Nanobody edits against S100 calcium binding protein B

The binder covers a largely hydrophobic surface of S100 calcium binding protein B from Monotremata, formed by helices and a connecting loop, with lysines and glutamates along its edge. All structures and binding effects here are predicted by computer, not measured.

Target sequence: MSDLEKAMITIIETFHNYSGREGDKFKLKKSELKELINNELSQFLGEIKEQETVDKVMDTLDADGDAQCDFQEFVVFISMITAACHEVREHE

Starting nanobody (VHH): QVQLQESGGGLVQPGGSLRLSCAASGRGFSLHSMGWFRQAPGKGREFVASIMAIGGITDYTDSVKGRFTISRDNAKNTMYLQMNNLKPEDTATYYCARGPGMLPTKREEDYDHWGQGTQVTVSS

Folding the sequences together gives this model.
């Protein structure tokens, strides 16, 4: 398995480590999304300290309005972060 | 060294409009949320608006919702505040600030770099 494939598996496993806590739909609710960001993405995103920030992040990711983030929406979010990081590296 | 420079302030009549700009130097603009704060004479610095590093998520203090619009152009390393329907209570020195990560924050203490400020005066 290549390093790229290992990285993709890590993204998948990270999502399910947080979404699986309630155990049925494989979607992230707001509390799970907050924990994922604070535990796994805080170096890039900063730490979420306010409920309003969680609400706004979820609203942006949740295109269908069910107040949960599915895996596809999560991958789009990861892509956006990755693209921003890549842009900084190009100016080195 | 990150440096932030505000511009676009001035004197305007009530109901008027101004557009503030914040030009950033240095690296990594697209990795940081940005914010606008303001300080009236004799008052503490208060949150006005913030925006996510890659756009999309914005936040505003209640008194400016519907009147102010924050935006950014990462290609130009510049953030903006469009201020419409200005009121005398909007009179203040406006500061731009750079956040510690990509997500916006209302907390003044989270911001790690600050501009020098631009004066906005709304009076008849």

Numbering is sequential along each chain and follows no antibody scheme. At the start, the binder's CDR1 lies against target A84, C85, E87 and V88, and CDR2 meets target K56, V57, T60 and M80. CDR3 pairs its backbone with target F44 and L45 and forms salt bridges to target K49 and E52. Each mutant is made from the working design, the best binder so far, and compared with it.

The first mutant combines G28F and S30A in CDR1 with M102F in CDR3, and its predicted effect is to reduce binding. Binder G28 only grazes target V88, but S30 hydrogen-bonds to target E87, and M102 rests on target L45, I81 and A84. Alanine lacks the serine hydroxyl, and both phenylalanines add bulk. The mutant has no reliable pose, and no single edit can be blamed.

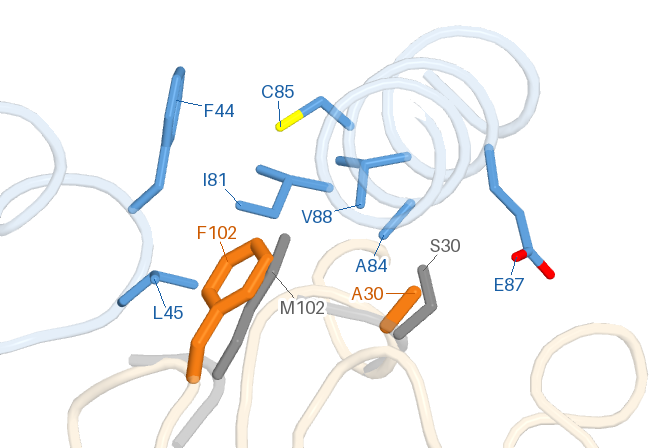
M102F and S30A near target L45, I81, A84 and E87, with old side chains gray, new ones orange and target residues blue. Throughout, dashed lines are the polar contacts of just the one model drawn; the text goes by what most predictions agree on, which may be fewer bonds.

With L31P, D59Y and L103I, binding is expected to decrease relative to the working design. Binder L31 covers target A84, C85 and V88, D59 forms a salt bridge with target K56, and L103 lies against target L45 and I48. The edits remove a charge and reshape hydrophobic contacts. Any of this could matter, but the mutant cannot be placed with confidence.

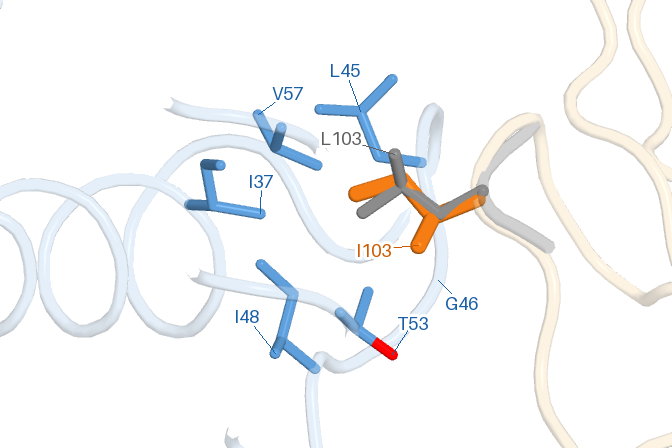
L103I beside target L45, I48, T53 and V57.

G55L, in CDR2, seems to enhance predicted affinity. The glycine makes no lasting contact, whereas leucine reaches target T60, F77 and M80. The gain probably comes from burying a mostly nonpolar patch with a side chain where there was none. G55L enters the working design.

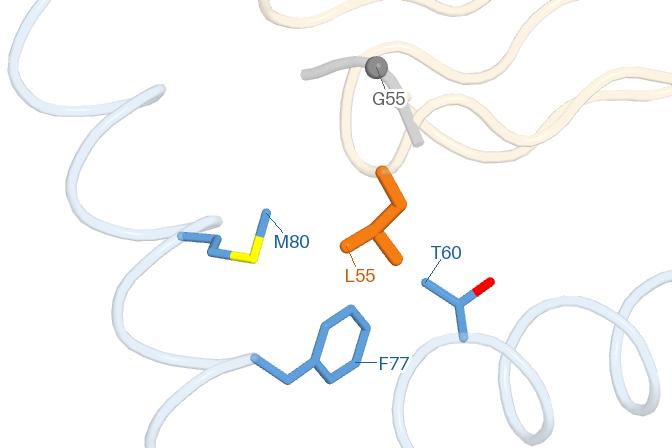
G55L with target T60, F77 and M80.

For G101I, in CDR3, computed affinity is sharply down. Binder G101 skims target F44, L45 and G46, right beside the backbone pairing made by binder M102. A branched side chain may not fit there, or the loop may need glycine's flexibility. No dependable pose emerges to distinguish the two.

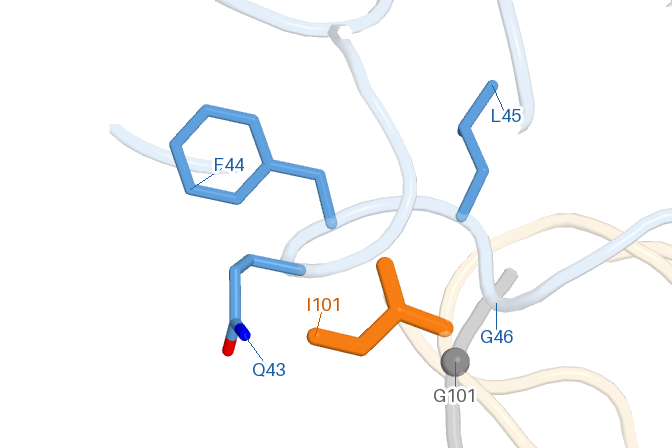
G101I laid onto the earlier design's pose, near target F44, L45 and G46.

In the presence of G28Y, S30G and I57K, modelled binding appears diminished. Binder position 28 gains a ring near target V88, and position 30 loses the hydroxyl available to target E87. In CDR2, I57 lies on target K56, V57 and T60, so lysine could bring like charges together. These remain possibilities, since the pose is uncertain and the edits come as a set.

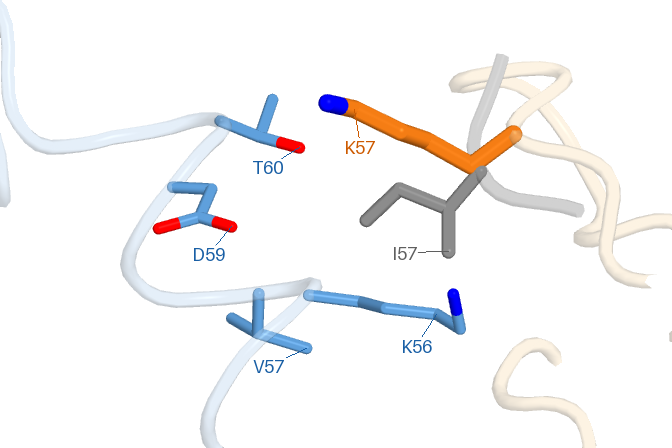
I57K near target K56, V57 and T60.

M102F, now alone, is predicted to underperform the working design by a wide margin. Binder M102 fits against target L45 and I81 while its backbone bonds to target F44 and L45. No trustworthy pose is found for the mutant. A rigid ring plausibly cannot follow the contour that flexible methionine does.

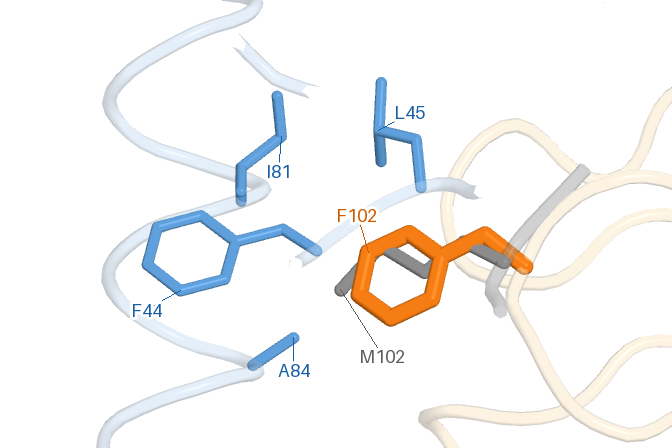
M102F with target F44, L45, I81 and A84.

What L103Q does in the prediction is greatly reduce binding. Binder L103, in CDR3, contacts target L45 and I48 and shares a backbone hydrogen bond with that same L45. Glutamine puts a polar amide at this hydrophobic contact, perhaps without finding partners in this background, though the mutant's placement is unresolved.

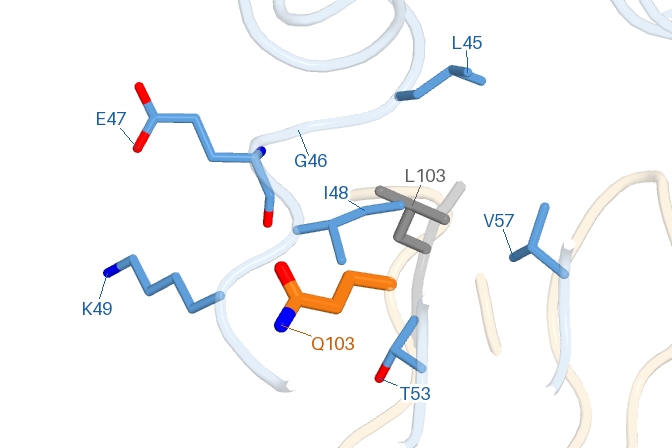
L103Q near target L45, I48, K49 and T53.

Once S30P, L103Q and D110N are combined, binding is expected to increase greatly over the working design. Binder P30 trades the serine's hydrogen bond to target E87 for packing against target A84 and V88. Binder Q103 leaves target L45, lies along target I48, E50 and T53, and hydrogen-bonds to T53 and to the target backbone at K49 and E50. In CDR3, N110 gives up the salt bridge to target K49.

The pose shifts as well. Binder M52 gains target V57 and binder I54 gains target L45 and F77, while backbone bonds from binder T58 to target K56 and from binder M102 to target F44 disappear. Since L103Q alone is unfavorable, its value seems to depend on a setting in which the amide finds partners. All three edits are carried forward.

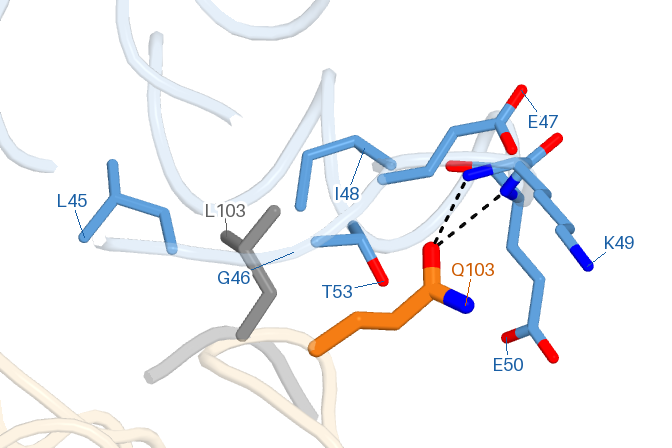
L103Q with target L45, I48, K49, E50 and T53.

Together, P30A, I54L and L55G seem to diminish predicted affinity severely. Binder P30 sits on target A84 and V88, I54 on target L45, F77, M80 and I81, and L55 on target V57, T60, F77 and M80. Removing the leucine side chain is a likely cost, given the earlier gain from G55L, but the edits are not separated and no credible pose results.

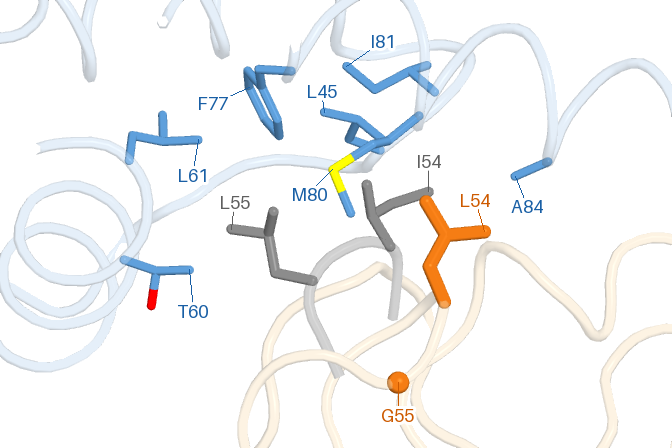
I54L and L55G laid onto the earlier design's pose, near target L45, T60, F77 and M80.

For G28S, computed affinity is about flat. Serine, like glycine, only brushes target V88, so this CDR1 position seems to contribute little with either small residue. The working design keeps G28.

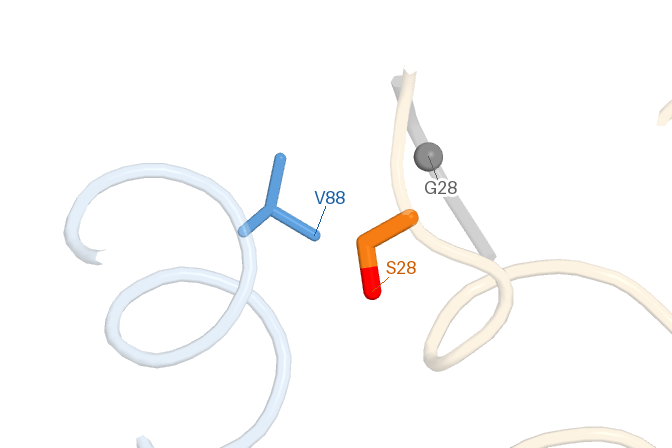
G28S beside target V88.

With P104V in CDR3, modelled binding appears enhanced. Proline makes only glancing contact with target E50 and T53, whereas valine forms a backbone hydrogen bond to T53. Replacing proline frees a backbone NH and loosens the loop, which may explain the gain. Binder Q103 loses its own bond to target T53, but P30 and framework N74 now reach target E87, and binder M52 meets target K56. P104V is kept.

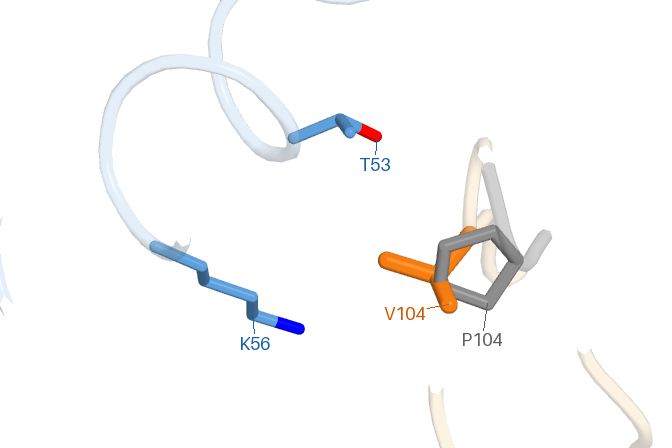
P104V with target T53 and K56.

The set Q103L, V104P and N110D restores the starting CDR3 and is predicted to fall far short of the working design. Old contacts return, including binder L103 with target L45 and the salt bridge from D110 to target K49. The bonds from binder 103 and 104 to target K49, E50 and T53 go, and binder M52 leaves target K56 and V57. P30 is still present, so it apparently cannot sustain the newer arrangement by itself.

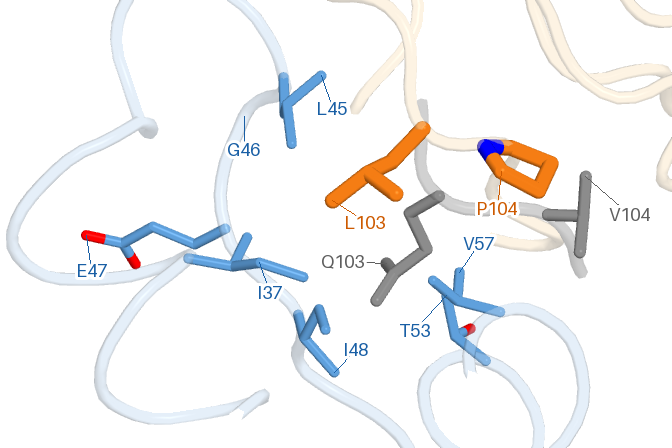
Q103L and V104P near target L45, I48, T53 and V57.

The computed effect of I54F, in CDR2, is to reduce binding. The ring keeps target L45, M80 and I81 but exchanges target F77 for A84, and neighboring binder L55 loses target T60. The site seems to select for shape as well as hydrophobicity, with isoleucine fitting better toward target F77.

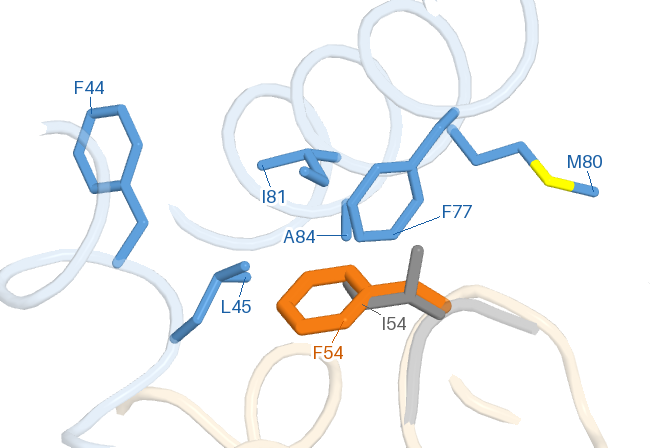
I54F among target L45, F77, M80, I81 and A84.

With L55F, binding is expected to decrease relative to the working design. Phenylalanine retains target V57, F77 and M80 but loses T60, while binder I54 moves off target L45 and F77 toward A84. Leucine fares better than both glycine and phenylalanine here, which suggests that it fills the space without displacing its neighbor.

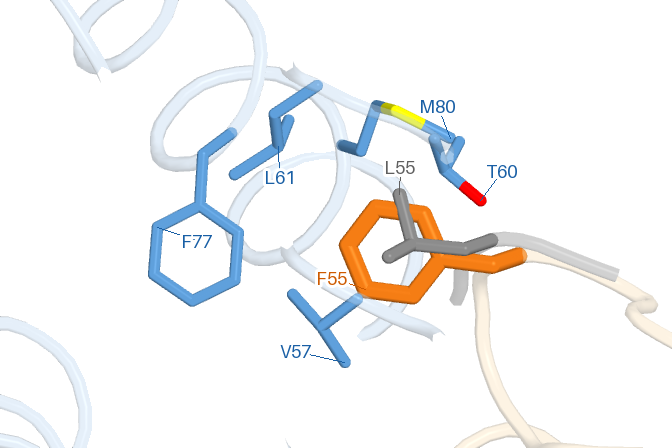
L55F among target V57, T60, F77 and M80.

D59Y, Q103R and R107K together seem to diminish predicted affinity greatly. Binder Y59 touches target E52 and K56 but forfeits the salt bridge to K56. Binder R103 loses the glutamine's bonds to the target backbone, moves to target E47 and brings positive charge near target K49. Binder K107, though still positive, does not keep the arginine's salt bridge to target E50. Each edit removes a polar interaction, and their shares of the loss are unknown.

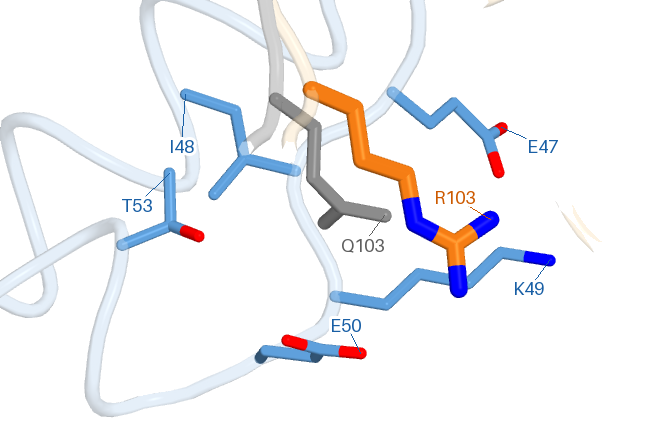
Q103R near target E47, I48, K49 and E50.

For N110D, computed affinity stays roughly level. Asparagine hydrogen-bonds to target E50, while aspartate places a like charge beside it, so the contacts do not explain the tolerance. The result hints that D110N was not the main source of the earlier combined gain, although the background now includes V104. N110 stays.

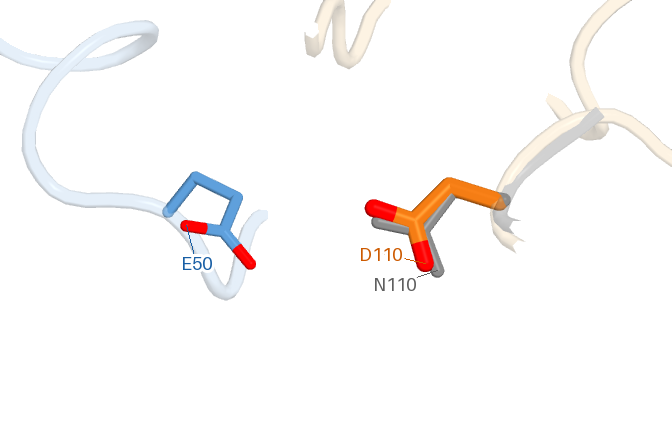
N110D beside target E50.

In the presence of M102W, modelled binding appears much diminished. Tryptophan keeps the methionine's contacts with target L45, I48 and F77, adds target I37 and V57, and bonds to the target backbone at L45 and G46. Elsewhere, however, binder P30, M52 and Q103 lose target A84, K56 and I48, respectively. The large ring may win local contacts at the expense of how the whole binder sits.

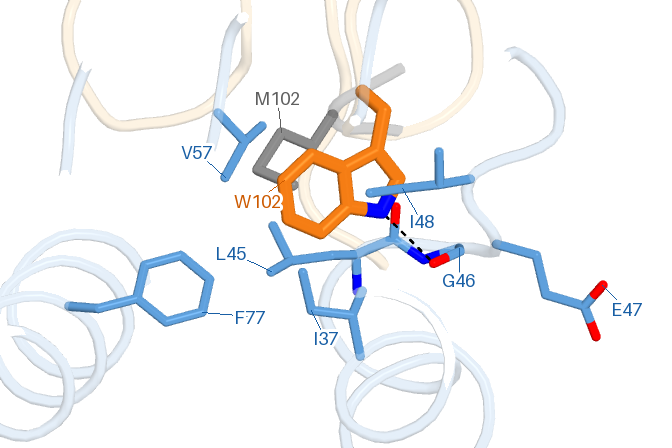
M102W among target I37, L45, I48, V57 and F77.

P30L is predicted to underperform the working design heavily. Proline lies against target A84, E87 and V88, while leucine keeps only E87, and binder N74 loses its hydrogen bond to that glutamate. New packing by binder M102 and V104 does not compensate. Proline's compact ring probably suits this helix face and helps hold CDR1 in shape.

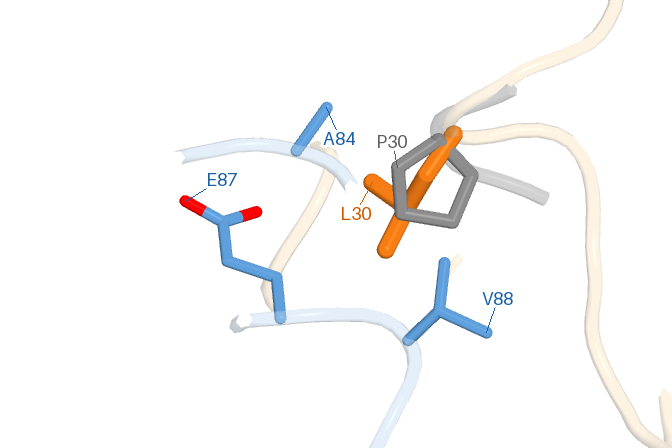
P30L with target A84, E87 and V88.

The best design overall carries S30P, G55L, L103Q, P104V and D110N. It is predicted to bind far better than the start, with moderate confidence in the modelled interface.

Final sequence: QVQLQESGGGLVQPGGSLRLSCAASGRGFPLHSMGWFRQAPGKGREFVASIMAILGITDYTDSVKGRFTISRDNAKNTMYLQMNNLKPEDTATYYCARGPGMQVTKREENYDHWGQGTQVTVSS

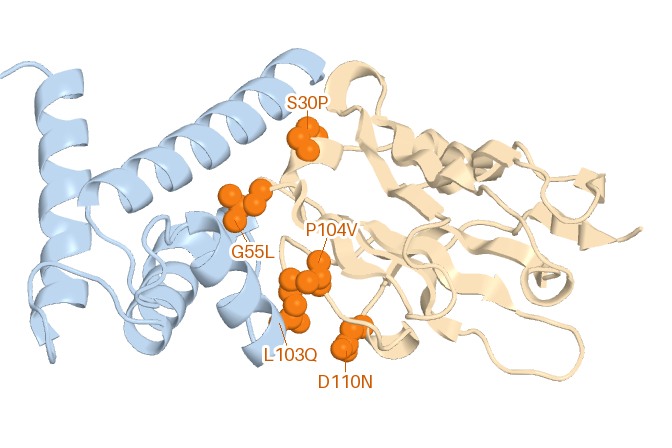
The whole final complex, with the target pale blue, the binder pale orange and side chains that differ from the start as orange spheres.

On this target, the predictions favor medium-sized, nonaromatic hydrophobic side chains at the center of the interface. Binder I54, L55 and M102 together cover target L45, I48, V57, F77, M80 and I81. Beside them, a compact proline at binder 30 joins L31 on the helix face around target A84 and V88.

Along the edge, the favored contacts are polar. Binder Q103 bonds to the target backbone at K49 and E50, though glutamine is favored only alongside other edits, and V104 offers its backbone to target T53. Binder D59 and R107 form salt bridges to target K56 and E50, but their individual worth is untested. Binder position 28 accepts glycine or serine, and 110 accepts asparagine or aspartate.

The predictions argue against the aromatic rings tried at binder 54, 55 and 102, against isoleucine in place of G101, and against leucine at 30. Added bulk is favored where it fills an empty space, and disfavored where it costs the binder its fit elsewhere.